Mutating a minibinder against a cAMP-binding domain

The target is a cAMP-binding domain of the kind found in CRP and the regulatory subunits of cAMP-dependent protein kinases.

Target sequence: MIDPDAFIQRLNRTKTLSQKLSTALMSGLKINKYEANETFVSPGNFATAIYFIQTGLVRGAIEGPKEKNTTWFKQEGDLIVPQGIFNQQPSEEYISVMLNTTLLAIPLIHIQKVLESNPELIELIIFLIAESKQESHYREKLLRMPTAKDRYKFLMKNEDYILKRIPQYFIASYINVSKETFSRLHKRRSY

Starting binder sequence: MSRDDDRGEIEEFLNSPEVRLIIAVFVPLRKAAKDSPDHDRTAKRITQAVLRLLVEVVDKAFDQ

Backbone model:
């Protein structure tokens, strides 16, 4: 079922919120449901909300020469703070669901209204932006590891759900290894 | 991971002169907008400007 408290708890891990602020933010909550493989943010478009993943699996991707290249995955309990949301810049990425997905959304328009009456929201917004930048640094750190084995181990240690839930060809692409190399590393883990 | 280090870095940034100035200016501007004849439009413009500024200062502080 829909669980707004889980969204509030996730925001509180980012920055502790007063009861007043939590109530104000949740009063604008929307529920968005998507079928597997739907894209809800596309390059050149403006994102309109921040999201919490109630159920499902979401990925970000950029256009590549042959296909869209996945740059991040997120699962239940994670926040999505779309690129450019707060400074009204067009997205450079696709955001798509990989499974039937239910998102809880707080529209930007509502965030702006809450901010107008609650200056303390500035601190949460700073944390949301900074966390999003730090999340992008984690993949960069992964890709700079010199061996495929090190990248696989980093993934297993830090984002194990990817190994369990994401099709292998997406994972191989995400960590920049050949499908053959990934399959070998994964088989050894399974046995 | 160094999540405690990441949080500490963000907490330190919240106390920076840049952020303190933004908050110090926003509070009286917000109050003035509420009292203006066209407060809805004024409040929206101030809020949008503050959000753009927040992205800019966070980007500069956490740029690689």
């Amino acid at each position: 079922m829909i669980d707004p408290d889980a969204f509030i708890q996730r925001l509180n891990r980012t920055k502790t919120l007063s009861q007043k602020l939590s109530t104000a933010l949740m009063s604008g909550l929307k529920i968005n449901k998507y079928e597997a493989n739907e894209t809800f943010v596309s390059p050149g478009n403006f994102a309109t909300a921040i999201y919490f993943i109630q159920t499902g699996l979401v990925r970000g991707a950029i256009e590549g020469p042959k296909e869209k290249n996945t740059t991040w995955f997120k699962q239940e309990g994670d926040l999505i703070v779309p690129q450019g949301i707060f400074n009204q810049q067009p997205s450079e990425e696709y955001i798509s669901v990989m499974l039937n997905t239910t998102l809880l959304a707080i529209p930007l328009i509502h965030i702006q209204k809450v901010l107008e009456s609650n200056p303390e929201l500035i601190e949460l917004i700073i944390f949301l932006i900074a966390e999003s930048k730090q999340e992008s640094h984690y993949r960069e750190k992964l890709l700079r590891m010199p061996t495929a084995k090190d990248r696989y181990k980093f993934l297993m240690k830090n984002e194990d759900y990817i190994l369990k839930r994401i099709p292998q060809y997406f994972i191989a692409s995400y960590i920049n290894v050949s499908k053959e190399t990934f399959s070998r590393l994964h088989k050894r883990r399974s046995y | 991971m160094s999540r405690d280090d990441d949080r500490g870095e963000i907490e330190e940034f919240l106390n920076s002169p840049e952020v303190r100035l933004i908050i110090a200016v926003f509070v009286p501007l917000r109050k003035a907008a509420k009292d203006s004849p066209d407060h809805d439009r004024t409040a929206k413009r101030i809020t949008q400007a503050v959000l753009r500024l927040l992205v800019e200062v966070v980007d500069k502080a956490f740029d690689q």

Nothing here is measured: every structure and outcome is a computed prediction.

When the first trial introduces I10V and F62Y into the starting binder, predicted binding declines sharply. In helix 1, V10 keeps isoleucine's contacts with target F127 and A130. In helix 3, Y62 keeps target A130, adds K133, Q134 and H137, and hydrogen bonds to Q134. Binder L54 and V58, however, lose target I125 and I126 respectively, so the local gain may come at the cost of hydrophobic packing elsewhere. The start remains the running best.

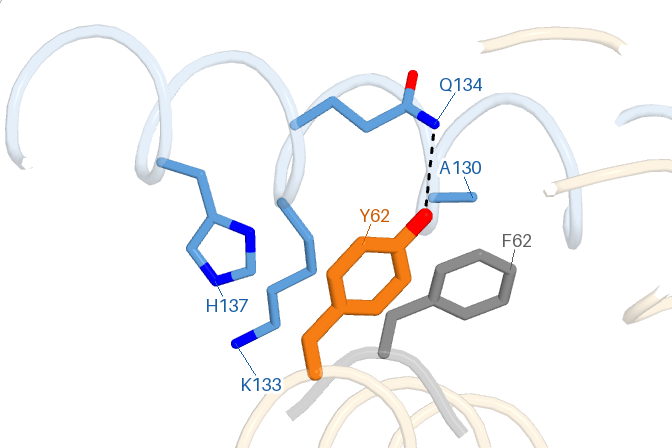
F62Y beside target A130, K133, Q134 and H137, with the old side chain gray, the new one orange and target residues blue. Throughout, dashed lines are the polar contacts of just the one model drawn; some don't hold up in repeat predictions, and the text doesn't count them.

Trial 2 evaluates E11D with F26S, and this binder is predicted to bind far more weakly than the running best. The shorter D11 only grazes target F127. In helix 2, F26 rests against target L115, P119 and I122, a nonpolar patch that the small, polar serine scarcely reaches. Either loss could matter, and both mutations are dropped.

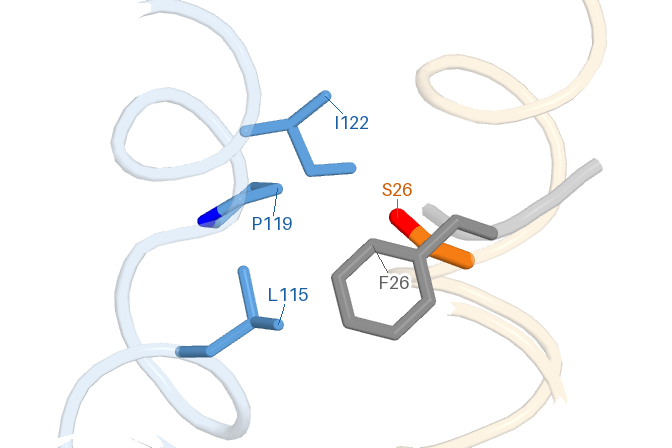
F26S beside target L115, P119 and I122.

In trial 3, D59E with F62M destabilizes the modelled complex. Binder D59, in helix 3, forms a salt bridge with target K133, which E59 loses despite having the same charge. M62 keeps target A130 and adds K133 and Q134. The salt bridge may depend on side-chain length, though methionine could share the blame. Neither is kept.

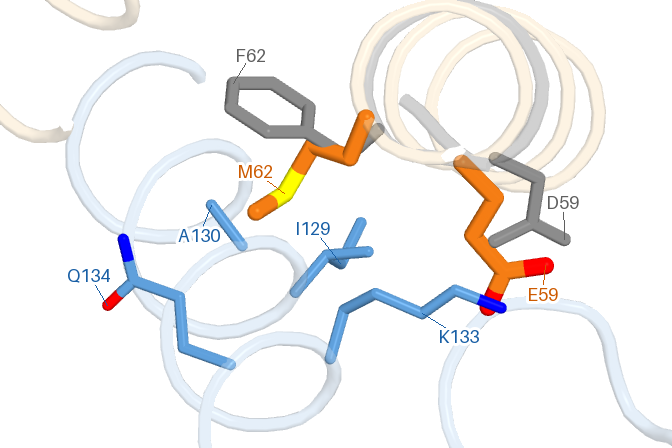
F62M and D59E beside target I129, A130, K133 and Q134.

Predicted binding with R7L and R30V, in trial 4, worsens. Binder R7 hydrogen bonds to the backbone of target R13 and T14, which a leucine side chain cannot do, and its contact with target F127 also fades. V30 retains target E116 and P119, making position 7 the likelier cause. The pair is discarded.

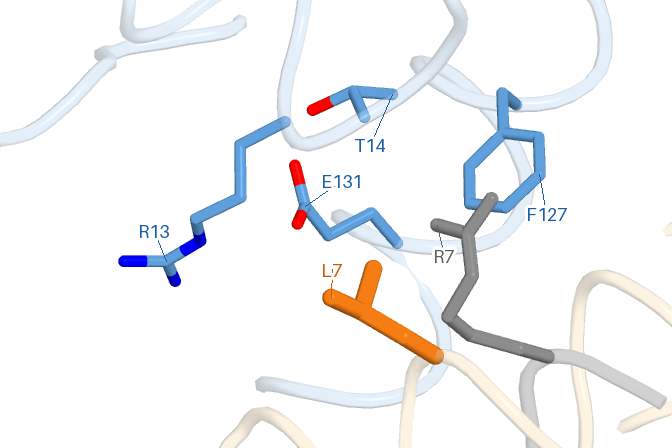
R7L beside target R13, T14, F127 and E131.

When trial 5 introduces E11R and L54S, predicted binding improves. Where E11 lay against target F127, R11 hydrogen bonds to the backbone of target R13, while binder R7 gives up its backbone bonds. In helix 3, L54 touched target I122, I125 and I126, whereas S54 keeps only I126. Binder I22, I23 and V50 gain target I126, E123 and I122 respectively, so perhaps the smaller residue lets its neighbours settle closer. Neither mutation can be credited alone, and both enter the running best.

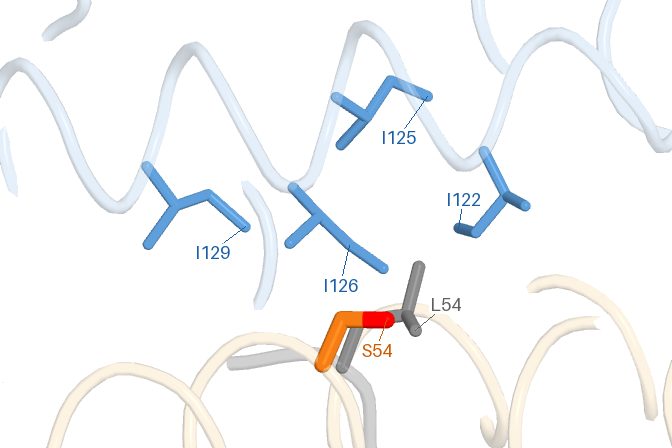
L54S beside target I122, I125, I126 and I129.

Trial 6 evaluates L14V with T47V, giving weaker predicted binding than the running best. In helix 1, L14 spans target I126 and F127, but the shorter valine reaches only F127. V47 keeps threonine's contacts with target Q112, L115 and E116, though it has no hydroxyl for that partly polar surface. Both are dropped.

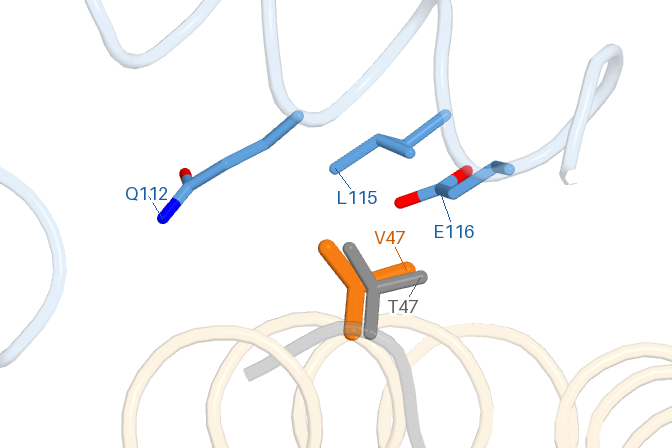
T47V beside target Q112, L115 and E116.

In trial 7, D6F with S54Y greatly destabilizes the predicted complex. Binder position 6 leaves target Q134 for Y138, K141 and F154. Y54 hydrogen bonds to the backbone of target I126 and adds I129. Meanwhile binder R7 and I10 lose target F127, suggesting that the bulky rings displace helix 1. Neither is kept.

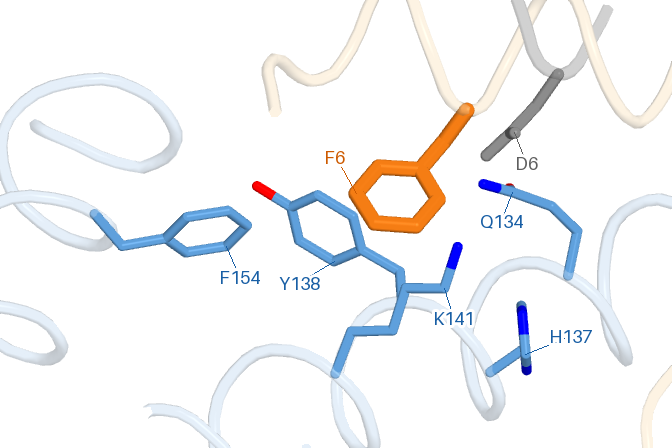
D6F beside target Q134, Y138, K141 and F154.

Computed binding with F13H and F26L, in trial 8, worsens markedly. Binder F13 covers target I126, while the more polar histidine finds no lasting partner. L26 keeps target P119 but loses L115 and I122. Both mutations probably uncover hydrophobic surface, and both are discarded.

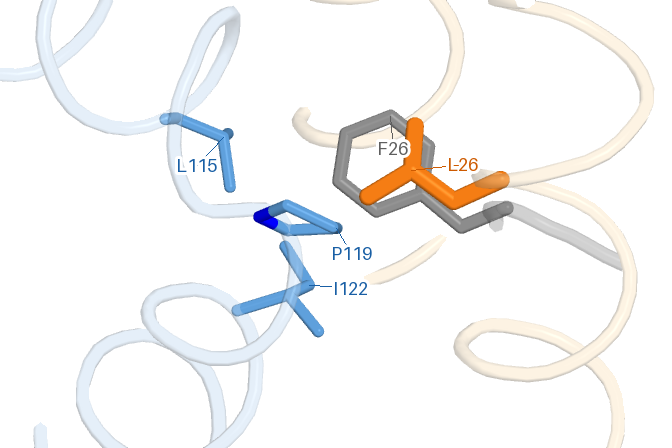
F26L beside target L115, P119 and I122.

When trial 9 introduces E9D and L14V, predicted binding declines steeply. D9 preserves glutamate's hydrogen bond to target Q134, while V14 again loses target I126. Binder F13 also leaves I126, and binder R7 leaves target F127 and approaches the like-charged target R10. Shortening both side chains may shift helix 1. The running best stands.

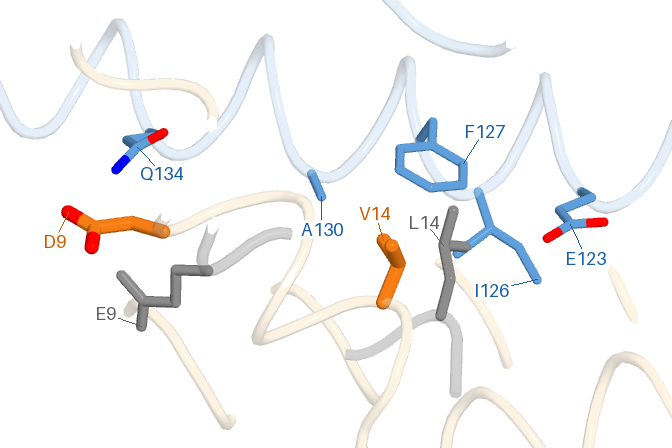
L14V and E9D beside target I126, F127 and Q134.

Trial 10 evaluates D6N with A43Y, and this binder is expected to bind much more weakly. N6 loosens the contact with target Q134, and Y43 in helix 3, like alanine, only brushes target E116. These small changes hardly explain the result, although binder R7, R11 and F13 also lose contacts. Both mutations are dropped.

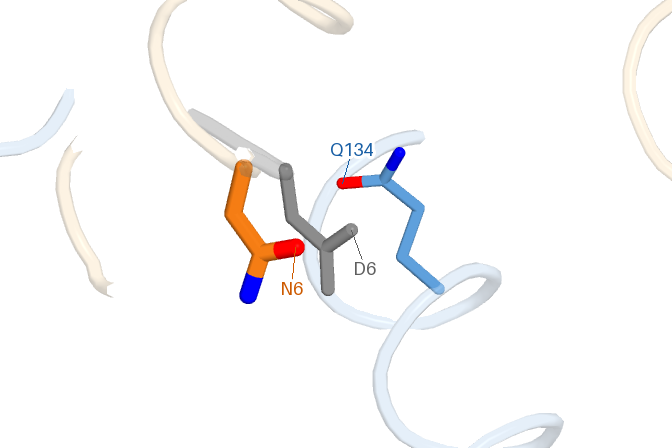
D6N beside target Q134.

In trial 11, M1E with D6S leaves the predicted stability of the complex about unchanged. The binder's first residue only skims target K141 either way, and S6 gives up target Q134. That contact therefore seems dispensable, and its weakening is unlikely to explain trial 10. The pair is not adopted.

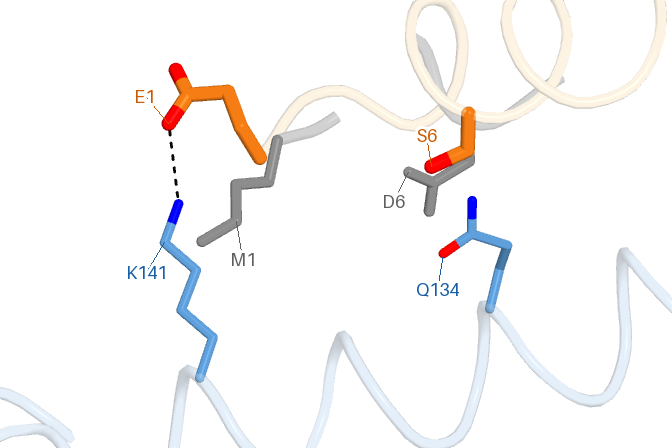
M1E and D6S beside target Q134 and K141.

Predicted binding with R20S and F62M, in trial 12, worsens greatly. Serine removes the salt bridge from helix 2 to target E123. M62 keeps the contacts that F62 now makes with target A130, K133 and Q134, but loses a backbone hydrogen bond to target H137. Either polar link could matter, and neither mutation is kept.

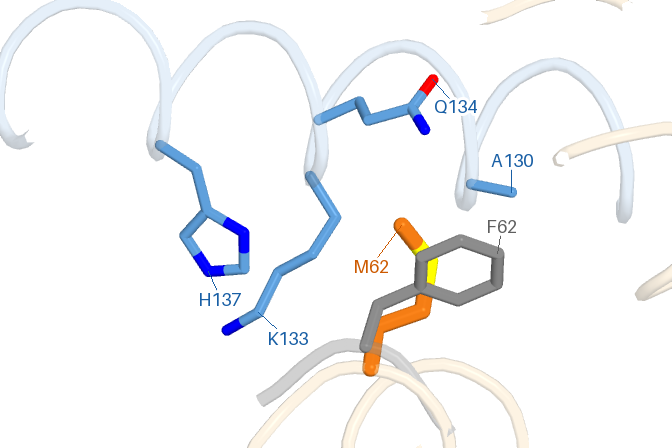
F62M beside target A130, K133, Q134 and H137.

When trial 13 introduces R7S and L51Y, modelled binding declines sharply. S7 loses arginine's contact with target F127. In helix 3, Y51 keeps leucine's contacts with target F86, L115 and I125 and adds I122, but the binder shifts on the target and helix 1 sheds further contacts. Tyrosine may be too large for this site. Both are discarded.

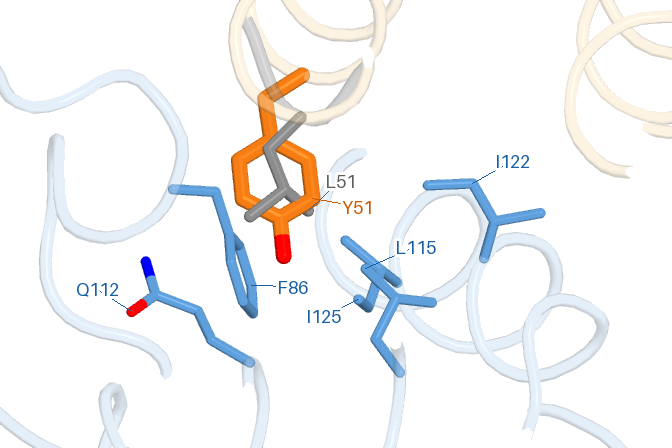
L51Y beside target F86, L115, I122 and I125.

Trial 14 evaluates R30L with K44R, and this binder is predicted to bind more strongly than the running best. In helix 2, L30 lies against target E116 and P119 as arginine did. In helix 3, R44 only grazes E116, as lysine did. Leucine may suit the nonpolar proline ring, but the contacts do not explain the gain. Both mutations are carried forward.

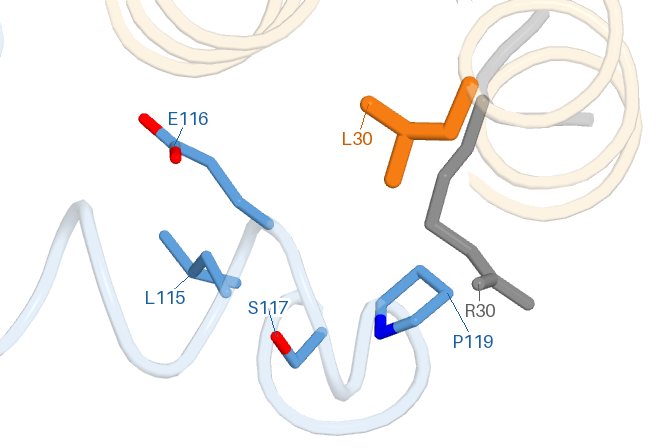
R30L beside target L115, E116, S117 and P119.

In trial 15, F26L with R52N strongly destabilizes the modelled complex. L26 loses target L115 and P119 and only skims I122 and I126. In helix 3, N52 still touches target N87 but lacks arginine's hydrogen bond to target Q88. Both replacements appear to lack reach, and neither is kept.

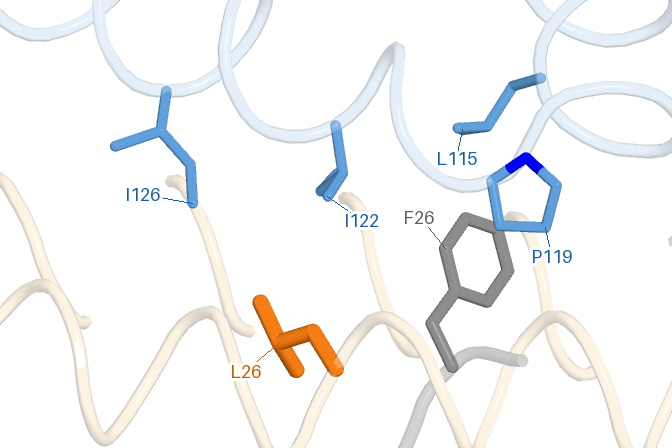
F26L beside target L115, P119, I122 and I126.

Predicted binding with F26L and T42S, in trial 16, worsens greatly. Binder position 42 makes no lasting target contact as either residue, while L26 again withdraws from target L115, P119 and I122. This points to the loss of the aromatic ring, although an indirect effect of T42S remains possible. The pair is dropped.

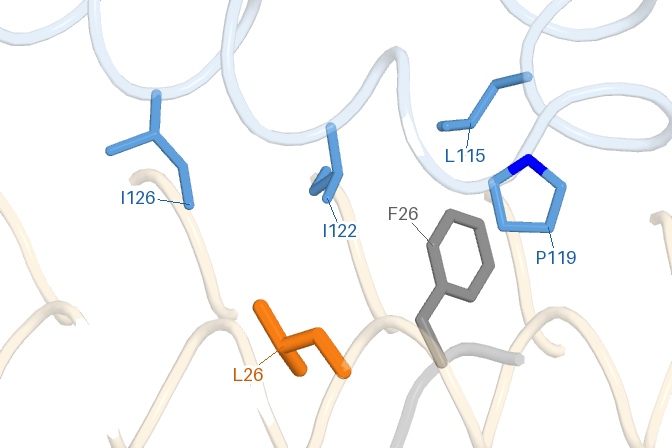
F26L beside target L115, P119, I122 and I126.

The overall best is the design from trial 14, carrying E11R, R30L, K44R and L54S. It is predicted to bind far better than the start, with a confidently modelled interface.

Final binder sequence: MSRDDDRGEIREFLNSPEVRLIIAVFVPLLKAAKDSPDHDRTARRITQAVLRLSVEVVDKAFDQ

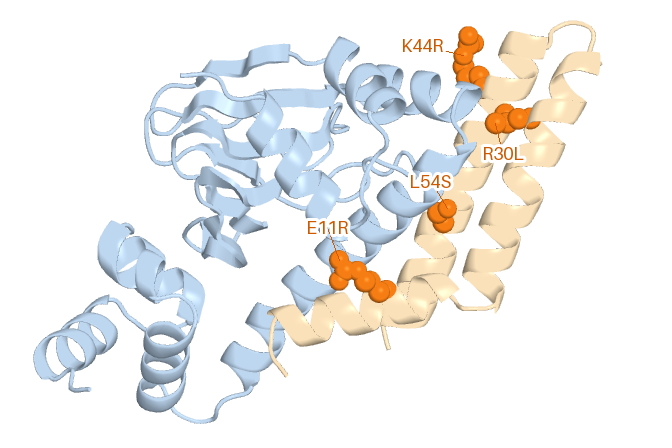
The whole final complex, with the target pale blue, the binder pale orange and the side chains that differ from the start as orange spheres.

The predictions favor a binder that covers the target's hydrophobic stretch from L115 to A130 with closely fitted side chains. Binder F26 supplies an aromatic ring for target L115, P119 and I122, and every trial that shrinks it fares far worse. Binder I10, F13 and L14 provide nonpolar cover around target I126 and F127, L51 fits against target F86, L115 and I125, and F62 lies over target A130. Around this core, the favored design keeps binder R20 paired with target E123, D59 with target K133, and R52 with target Q88.

The predicted gains come in pairs: arginine at binder position 11 with a small serine at 54, and leucine at 30 with arginine at 44. Since the losses also come from paired mutations, the cautions are inferences. Avoid shortening the hydrophobic anchors, breaking the flanking salt bridges, or placing tyrosine at binder positions 51, 54 or 62, where added local contacts come with losses elsewhere.